# Substitutions in a minibinder against acyl-CoA hydrolase

The target is acyl-CoA hydrolase: MITMTEVKGKTANESRVFKTSRVFPTDLNDHNTLFGGKILSEMDMVASISASRHSRKECVTASMDWVDFLHPVRSSDCVSYESFVIWTGRTSMEVFVKVVSEYLISGEKRIAATSFVTFVALSKENNPVPVPRVIPDTEEEKESHRIAVLRAEQRHIRKAESKKVATLLTF

The starting minibinder is: SAMRRKFRNFFERMPYRELVRWYFILAQFYLQQFPGDKKMERLFKKLAKAYRKFRKAYGTPKYEKAREEFIEAAAEFMEGQ

Predicted structure:
């Protein structure tokens, strides 16, 4: 007989990841701003670390939602990525990612991009497995956690749209 | 280009199922961020065509070539911004 131990919840801070780097010339597009694809891939990579810290499992990306490029990142900027788990389903984790640019000379900071990235935790057999619930701490975390049901429903709509695009091979 | 190689490396070690998921992630991203953008439409159409070949090739001798073409198209799409 297997005795079930209550799974302890984890705070968002326990999964928090920071990555900071300079912007290099090879990272710039033809408009002299940081490639959007670079930002996208970095957001996924830092978010995956947050997901694994929370679950202590291998994770796979299920979706990237509400990717907003709010301000360009310029060659003279420092770029920082911050991610943490903000909401959990049974086997899934929603990771919030914030990208901040800083002009180092003045210290001026701008939010360059944000996203919610969804991961699924996997067993060694590649099956979805339960994850600890997340306990929001700051007021921003509590509010984002509270509206997570709306985000989940909107995610279904966006998934249906991407499936339509996948079937338009003739256009 | 050096950035194209970095994007290819991002996808290169992904197994089949993860590459399939990334196609849908990129499709959703395209729909949300680039409505009416002719350059991104062209790049996405190329990616979609490569994806179809990649899916059809799974489990056949053509798989590795189709996979490389898909990854290249995905990297090109990532670089298109």
């Amino acid at each position: 007989m297997i005795t079930m131990t209550e799974v302890k919840g984890k705070t968002a801070n326990e999964s928090r990841v920071f990555k900071t780097s300079r912007v290099f010339p090879t990272d710039l597009n033809d408009h002299n701003t940081l490639f959007g694809g670079k930002i996208l891939s970095e957001m996924d990579m830092v978010a995956s670390i947050s997901a694994s810290r929370h679950s202590r499992k291998e994770c796979v990306t299920a979706s990237m939602d509400w990717v907003d490029f709010l301000h360009p990142v310029r060659s003279s900027d420092c770029v920082s990525y911050e991610s943490f788990v903000i909401w959990t389903g049974r086997t899934s984790m929603e990771v919030f990612v914030k990208v901040v640019s800083e002009y180092l000379i003045s210290g001026e900071k701008r939010i360059a991009a944000t996203s919610f990235v969804t991961f699924v935790a996997l067993s060694k057999e590649n099956n979805p497995v339960p994850v600890p619930r997340v306990i929001p701490d700051t007021e921003e975390e509590k509010e984002s956690h509270r509206i997570a049901v709306l985000r989940a429903e909107q995610r279904h709509i966006r998934k249906a749209e991407s499936k339509k695009v996948a079937t338009l091979l003739t256009f | 280009s050096a950035m194209r190689r970095k994007f290819r490396n991002f996808f290169e070690r992904m197994p089949y199922r993860e590459l399939v998921r990334w196609y849908f992630i990129l499709a959703q991203f395209y729909l949300q961020q680039f409505p009416g953008d002719k350059k991104m439409e062209r790049l996405f159409k190329k990616l979609a065509k490569a994806y179809r070949k990649f899916r059809k090739a799974y489990g056949t001798p053509k798989y590795e070539k189709a996979r490389e073409e898909f990854i290249e198209a995905a990297a090109e799409f990532m670089e298109g911004q």

Every structure and binding outcome here is a computational prediction, and none comes from an experiment.

## 1. Lysine 6 to glutamate

The binder's Lys6, in helix 1, forms a salt bridge with target Asp27 but sits near the positive target Lys38. What happens when its charge is reversed?

The variant outperforms the starting design in silico and becomes the baseline. Glu6 packs against target Lys38 and forms a salt bridge with it, although it lies near the target's acidic Asp27 and Glu42. Ending the repulsion between the lysines probably outweighs losing the original salt bridge.

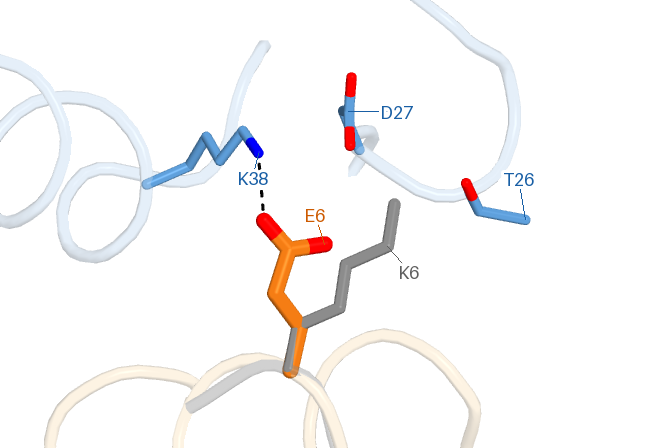
Lysine 6 to glutamate, with the old side chain in gray, the new one in orange, and target Thr26, Asp27 and Lys38 in blue. Here and below, any dashes link polar atoms that lie close in one sampled model; the text follows the consensus of the predictions, so the two can differ.

## 2. Tyrosine 23 to alanine

Tyr23, in the binder's helix 2, rests against Ala166 on a target helix. How does a methyl group compare with the ring?

Predicted affinity is lower, so tyrosine stays. Ala23 only grazes target Leu169. Binder Phe24 and Ala27 pick up contacts with that leucine, but these apparently cannot replace the surface the ring covers.

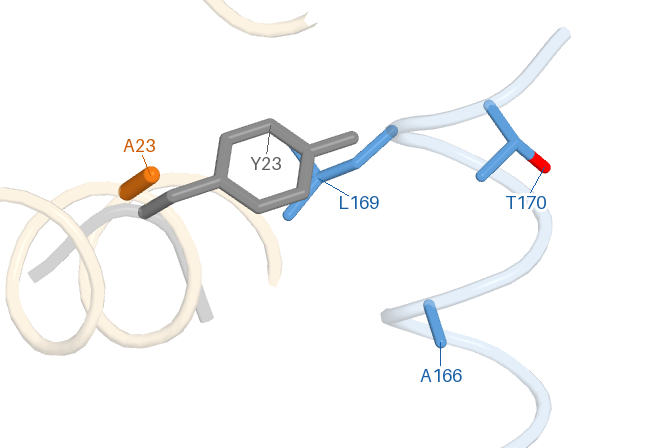
Tyrosine 23 to alanine, beside target Ala166, Leu169 and Thr170.

## 3. Glutamine 33 to threonine

The binder's Gln33, in helix 2, hydrogen-bonds to the backbone of Val67 in a target loop. What does a shorter polar residue do here?

The two designs perform about equally in silico, and the baseline keeps glutamine. Thr33 hardly reaches target Val67, which suggests that the lost hydrogen bond contributes little.

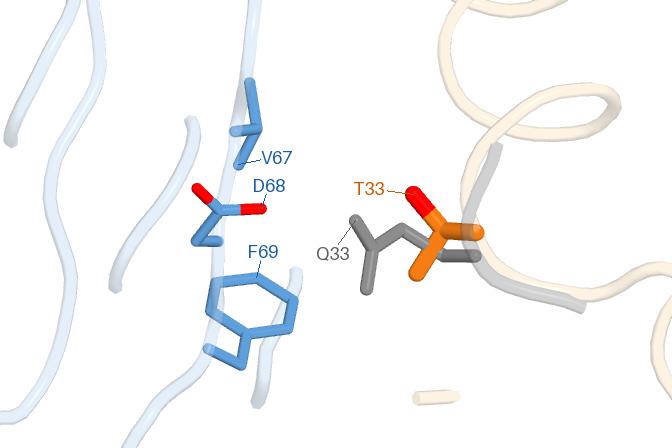
Glutamine 33 to threonine, with target Val67, Asp68 and Phe69.

## 4. Glutamine 28 to arginine

In helix 2, binder Gln28 hydrogen-bonds to target Asp65 and lies against target Ser162. What follows from putting a positive charge opposite the aspartate?

Predicted affinity is essentially unchanged, and the substitution is not kept. Arg28 forms a salt bridge with target Asp65 and contacts target Arg158 and Lys159. Those positive neighbors, or the cost of stripping water from the charges, may offset the new pairing.

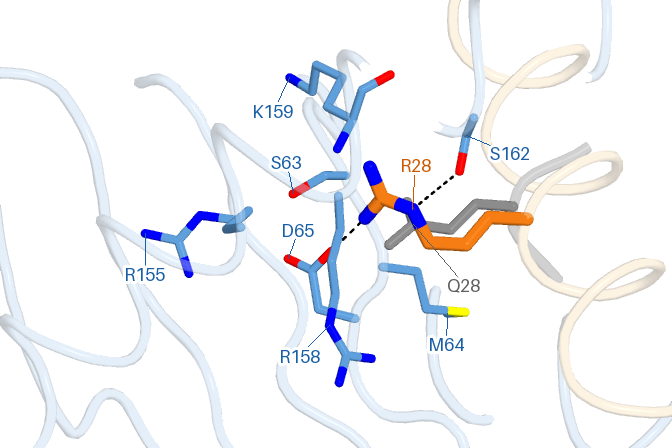
Glutamine 28 to arginine, among target residues including Asp65, Arg158, Lys159 and Ser162.

## 5. Arginine 21 to methionine

The binder's Arg21, in helix 2, makes only glancing contact with Val60, Thr61 and Ala62 on a target strand. How does a long, uncharged side chain fare?

The substitution is expected to hurt, and the baseline stands. Met21 merely brushes target Thr61 and Ala62, while binder Gln81 loses its backbone hydrogen bond to target Asn29. Methionine seems to keep much of arginine's bulk while giving up its charge and adding no useful packing.

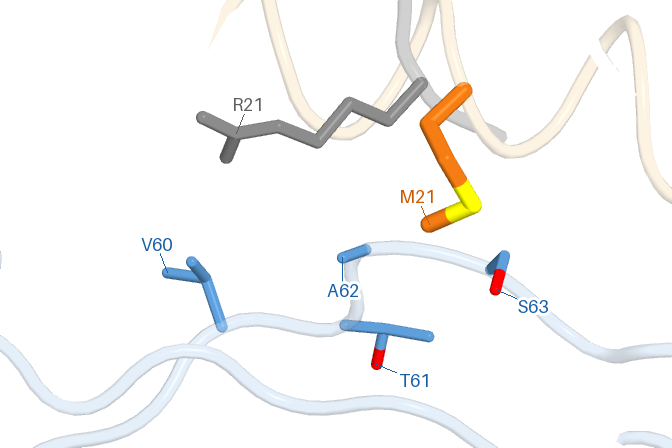
Arginine 21 to methionine, alongside target Val60, Thr61, Ala62 and Ser63.

## 6. Glutamine 81 to threonine

Gln81, the binder's last residue, touches target Gly36 and hydrogen-bonds through its backbone to target Asn29. What is the effect of a short side chain bearing a hydroxyl?

This variant is expected to be a stronger binder, and Thr81 joins Glu6 in the baseline. Threonine keeps both contacts and adds hydrogen bonds to the backbone of target Gly36 and Gly37. Glycines leave their backbone accessible, which probably suits a short polar group, though shifts in the contacts of binder helix 2 may also contribute.

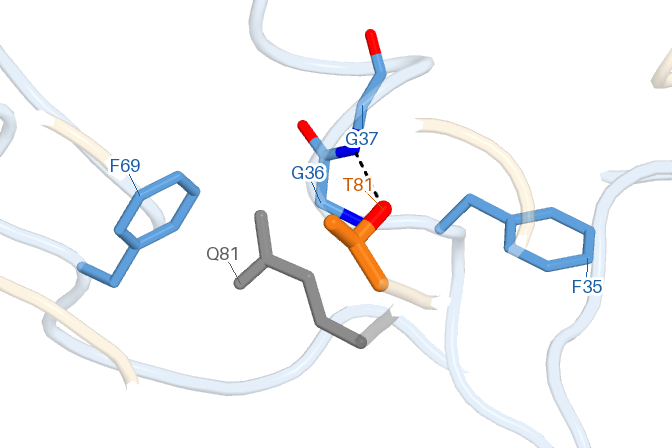
Glutamine 81 to threonine, near target Phe35, Gly36, Gly37 and Phe69.

## 7. Glutamate 18 to tryptophan

Binder Glu18, early in helix 2, leans on target Val60. How does a large aromatic ring do beside this nonpolar residue?

It underperforms in silico by a wide margin, so glutamate remains. Trp18 still contacts target Val60, and the contacts alone do not explain so large a drop. The rigid ring may fit poorly against a strand that offers polar backbone groups.

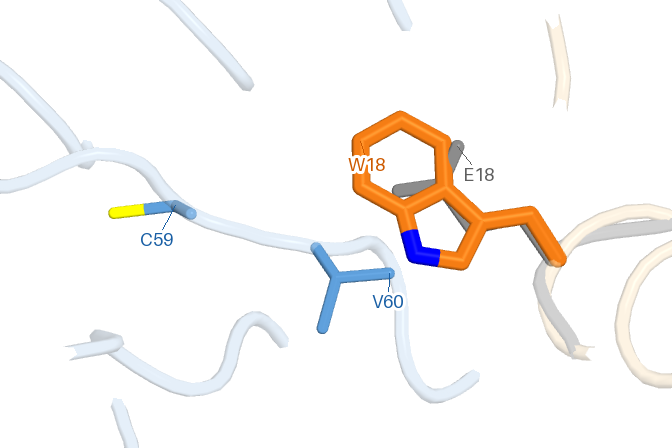
Glutamate 18 to tryptophan, next to target Cys59 and Val60.

## 8. Phenylalanine 7 to leucine

Phe7, in the binder's helix 1, covers Gly37 and Lys38 on a target helix. What changes with a smaller hydrophobic residue?

The leucine variant is inferior by the score and is set aside. Leu7 only skims target Gly37, Lys38 and Ser41, and some contacts elsewhere disappear. A flat ring likely covers the shallow surface over a glycine better than a branched chain can.

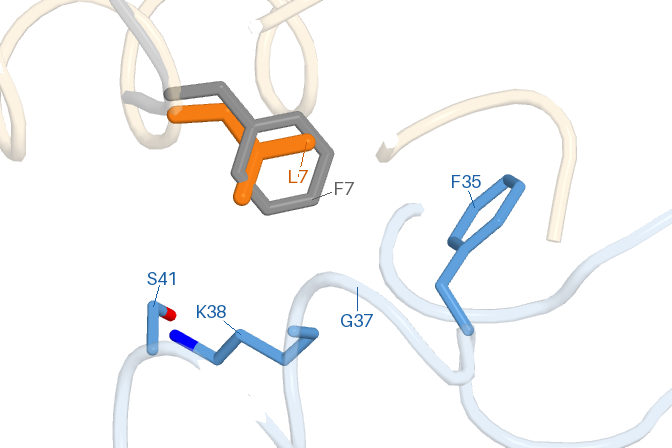
Phenylalanine 7 to leucine, with target Phe35, Gly37, Lys38 and Ser41.

## 9. Arginine 52 to histidine

From helix 3, binder Arg52 hydrogen-bonds to the backbone of Phe171, the target's last residue. Does histidine's shorter reach matter?

The substitution is expected to make little difference, and arginine is retained. His52 has no consistent contact with the target. Chain ends are often mobile, so a bond to this one may be worth little.

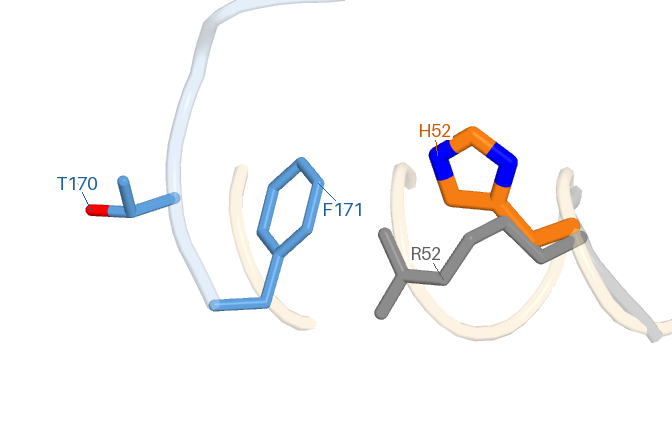
Arginine 52 to histidine, shown with target Thr170 and Phe171.

## 10. Arginine 21 to alanine

Binder Arg21 still sits loosely against target Val60, Thr61 and Ala62. What happens when it is cut back to a methyl group?

Predicted affinity is much higher, and Ala21 enters the baseline alongside Glu6 and Thr81. It packs against target Ala62, and binder Glu18 now hydrogen-bonds to both the side chain and the backbone of target Thr61, despite lying near target Asp44. A small residue plausibly lets the helix settle against the strand in a way that neither arginine nor methionine allows.

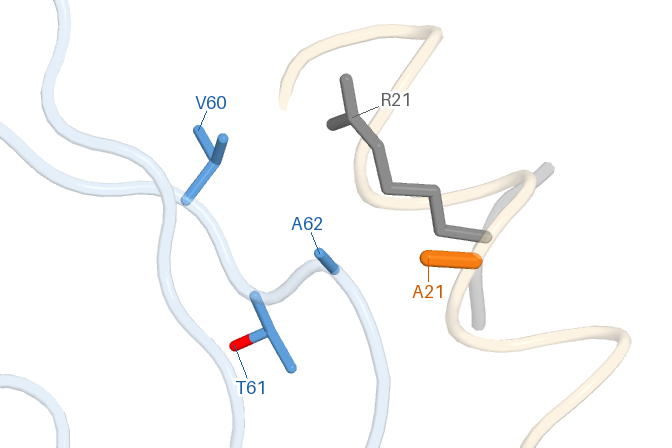
Arginine 21 to alanine, facing target Val60, Thr61 and Ala62.

## 11. Glutamate 6 to alanine

The binder's Glu6 pairs with target Lys38 while lying close to target Asp27 and Glu42. How does the design respond to having no charge here?

It is about level with the baseline by the score, and Glu6 stays. Ala6 makes no lasting contact with the target, so the salt bridge appears dispensable, perhaps because the nearby acids cancel its benefit. The gain in trial 1 therefore probably comes mostly from removing lysine.

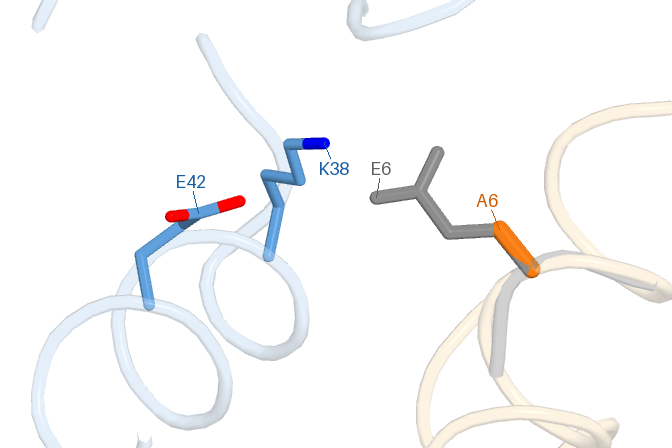
Glutamate 6 to alanine, with target Lys38 and Glu42.

## 12. Leucine 31 to valine

Leu31, in the binder's helix 2, sits against Val165 on a target helix. What does shortening it by one carbon do?

Predicted affinity holds roughly steady, and the baseline keeps leucine. Val31 makes only faint contact with target Val165 and Leu169, so close packing at this spot seems to matter little.

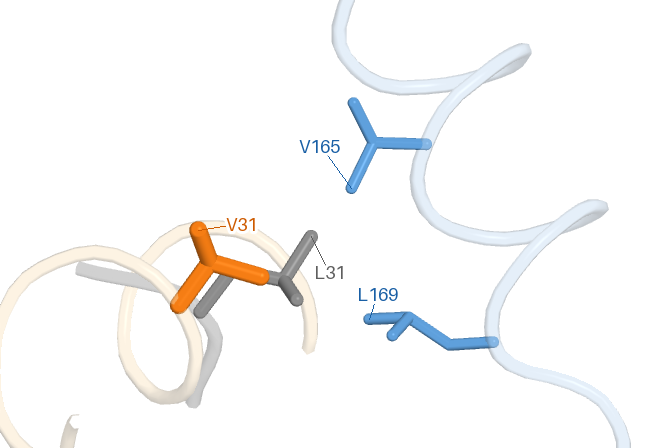
Leucine 31 to valine, beside target Val165 and Leu169.

## 13. Isoleucine 25 to tyrosine

In the middle of helix 2, binder Ile25 meets Ser63 and Met64 on the target strand. How does a larger, aromatic side chain compare?

The variant is expected to be a far weaker binder and is dropped. The prediction cannot place it reliably on the target, so its contacts are unknown. One possibility is that tyrosine needs more room than the gap between helix and strand provides.

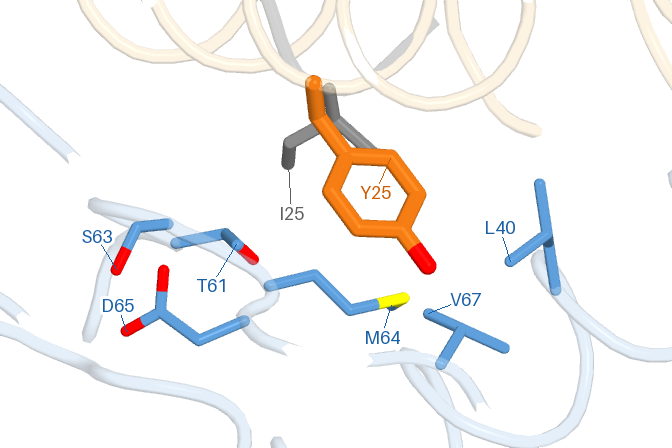
Isoleucine 25 to tyrosine, overlaid on the baseline pose, with target residues including Leu40, Ser63, Met64 and Val67.

## 14. Glutamate 18 to isoleucine

Binder Glu18 now contacts target Val60 and Thr61 and hydrogen-bonds to the latter. What comes of a branched, nonpolar residue in its place?

Predicted affinity is far lower, and the baseline is unchanged. No dependable bound arrangement emerges. Isoleucine's side chain cannot make glutamate's hydrogen bonds, and together with the tryptophan result this suggests that the site needs a flexible polar group.

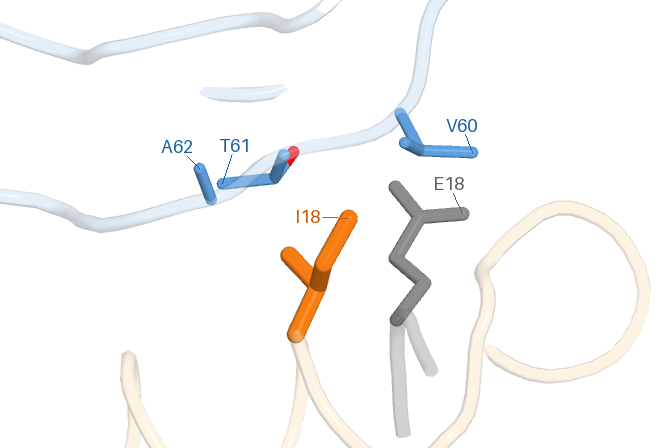
Glutamate 18 to isoleucine, superimposed on the baseline pose, near target Val60, Thr61 and Ala62.

## 15. Isoleucine 25 to alanine

The baseline's Ile25 lies against target Ser63 and Met64. What if most of its side chain is removed?

The variant roughly matches the baseline in silico and is not carried forward. Ala25 scarcely reaches target Met64, while binder Trp22, Leu31 and Gln33 gain contacts that may compensate. Taken with tyrosine, this suggests that the position tolerates spare room much better than extra bulk.

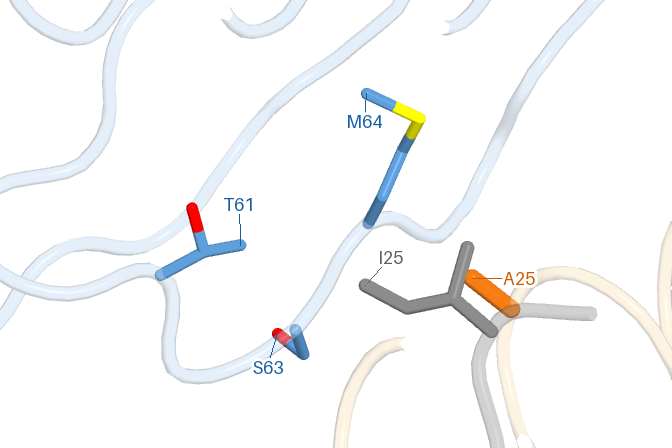
Isoleucine 25 to alanine, with target Thr61, Ser63 and Met64.

## 16. Alanine 21 to isoleucine

Binder Ala21 rests on target Ala62. What is the effect of offering that residue more hydrophobic surface?

The variant underperforms in silico, so alanine stays. Ile21 still contacts target Ala62, but binder Ile25 loses its contact with target Ser63. The larger residue may prop the helix away from the strand, consistent with alanine also being favored over arginine and methionine.

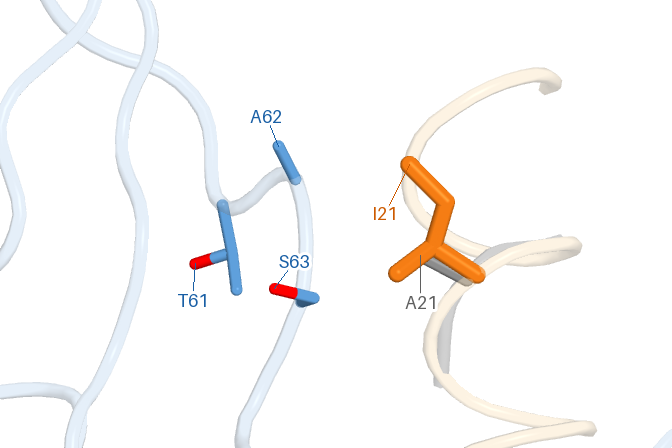
Alanine 21 to isoleucine, opposite target Thr61, Ala62 and Ser63.

## 17. Arginine 17 to leucine

Near the start of helix 2, binder Arg17 reaches a target loop, touching Leu122 and hydrogen-bonding to the backbone of Asn126. How does a purely hydrophobic side chain fare?

The substitution is expected to hurt greatly and is not adopted. The variant's position on the target is too uncertain for contacts to be read. Leucine lacks arginine's reach and side-chain hydrogen-bond donors, so it may leave this end of the helix unanchored.

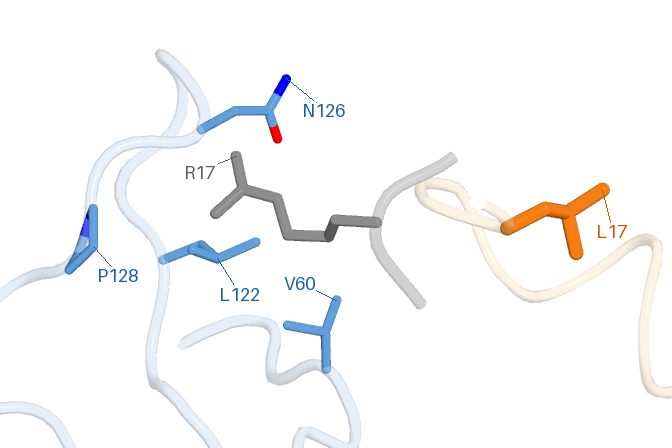
Arginine 17 to leucine, overlaid on the baseline pose, with target Val60, Leu122, Asn126 and Pro128.

## The resulting design

The best design overall is the one from trial 10, which combines lysine 6 to glutamate, glutamine 81 to threonine and arginine 21 to alanine. It is far superior to the starting design by the score, and its interface is predicted with confidence.

Its sequence is: SAMRREFRNFFERMPYRELVAWYFILAQFYLQQFPGDKKMERLFKKLAKAYRKFRKAYGTPKYEKAREEFIEAAAEFMEGT

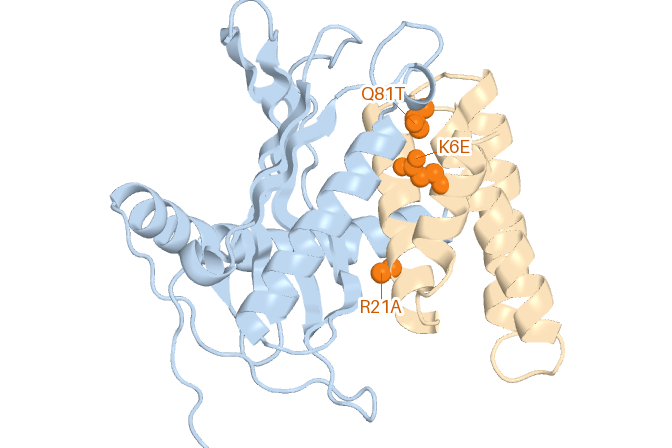
The whole final complex, with the target in pale blue, the binder in pale orange, and side chains that differ from the start as orange spheres.

## What this target wants from a binder

The predictions favor a close fit between binder helix 2 and the target strand from Val60 to Met64. On the binder, that means a small residue at position 21, glutamate at 18 to bond with target Thr61, and isoleucine or alanine at 25. Arginine is favored at 17, where it reaches the backbone of target Asn126.

Elsewhere they favor aromatic rings at binder positions 7 and 23, and threonine at 81 beside target Gly36 and Gly37. Binder position 6, next to target Lys38, does about equally well with glutamate or alanine. Positions 28, 31, 33 and 52 each tolerate the one substitution tried, so gaining or losing a contact need not change predicted affinity.

The predictions argue against lysine at binder position 6, bulky residues at 21, tyrosine at 25, trimming the rings at 7 and 23, and hydrophobic replacements at 17 and 18.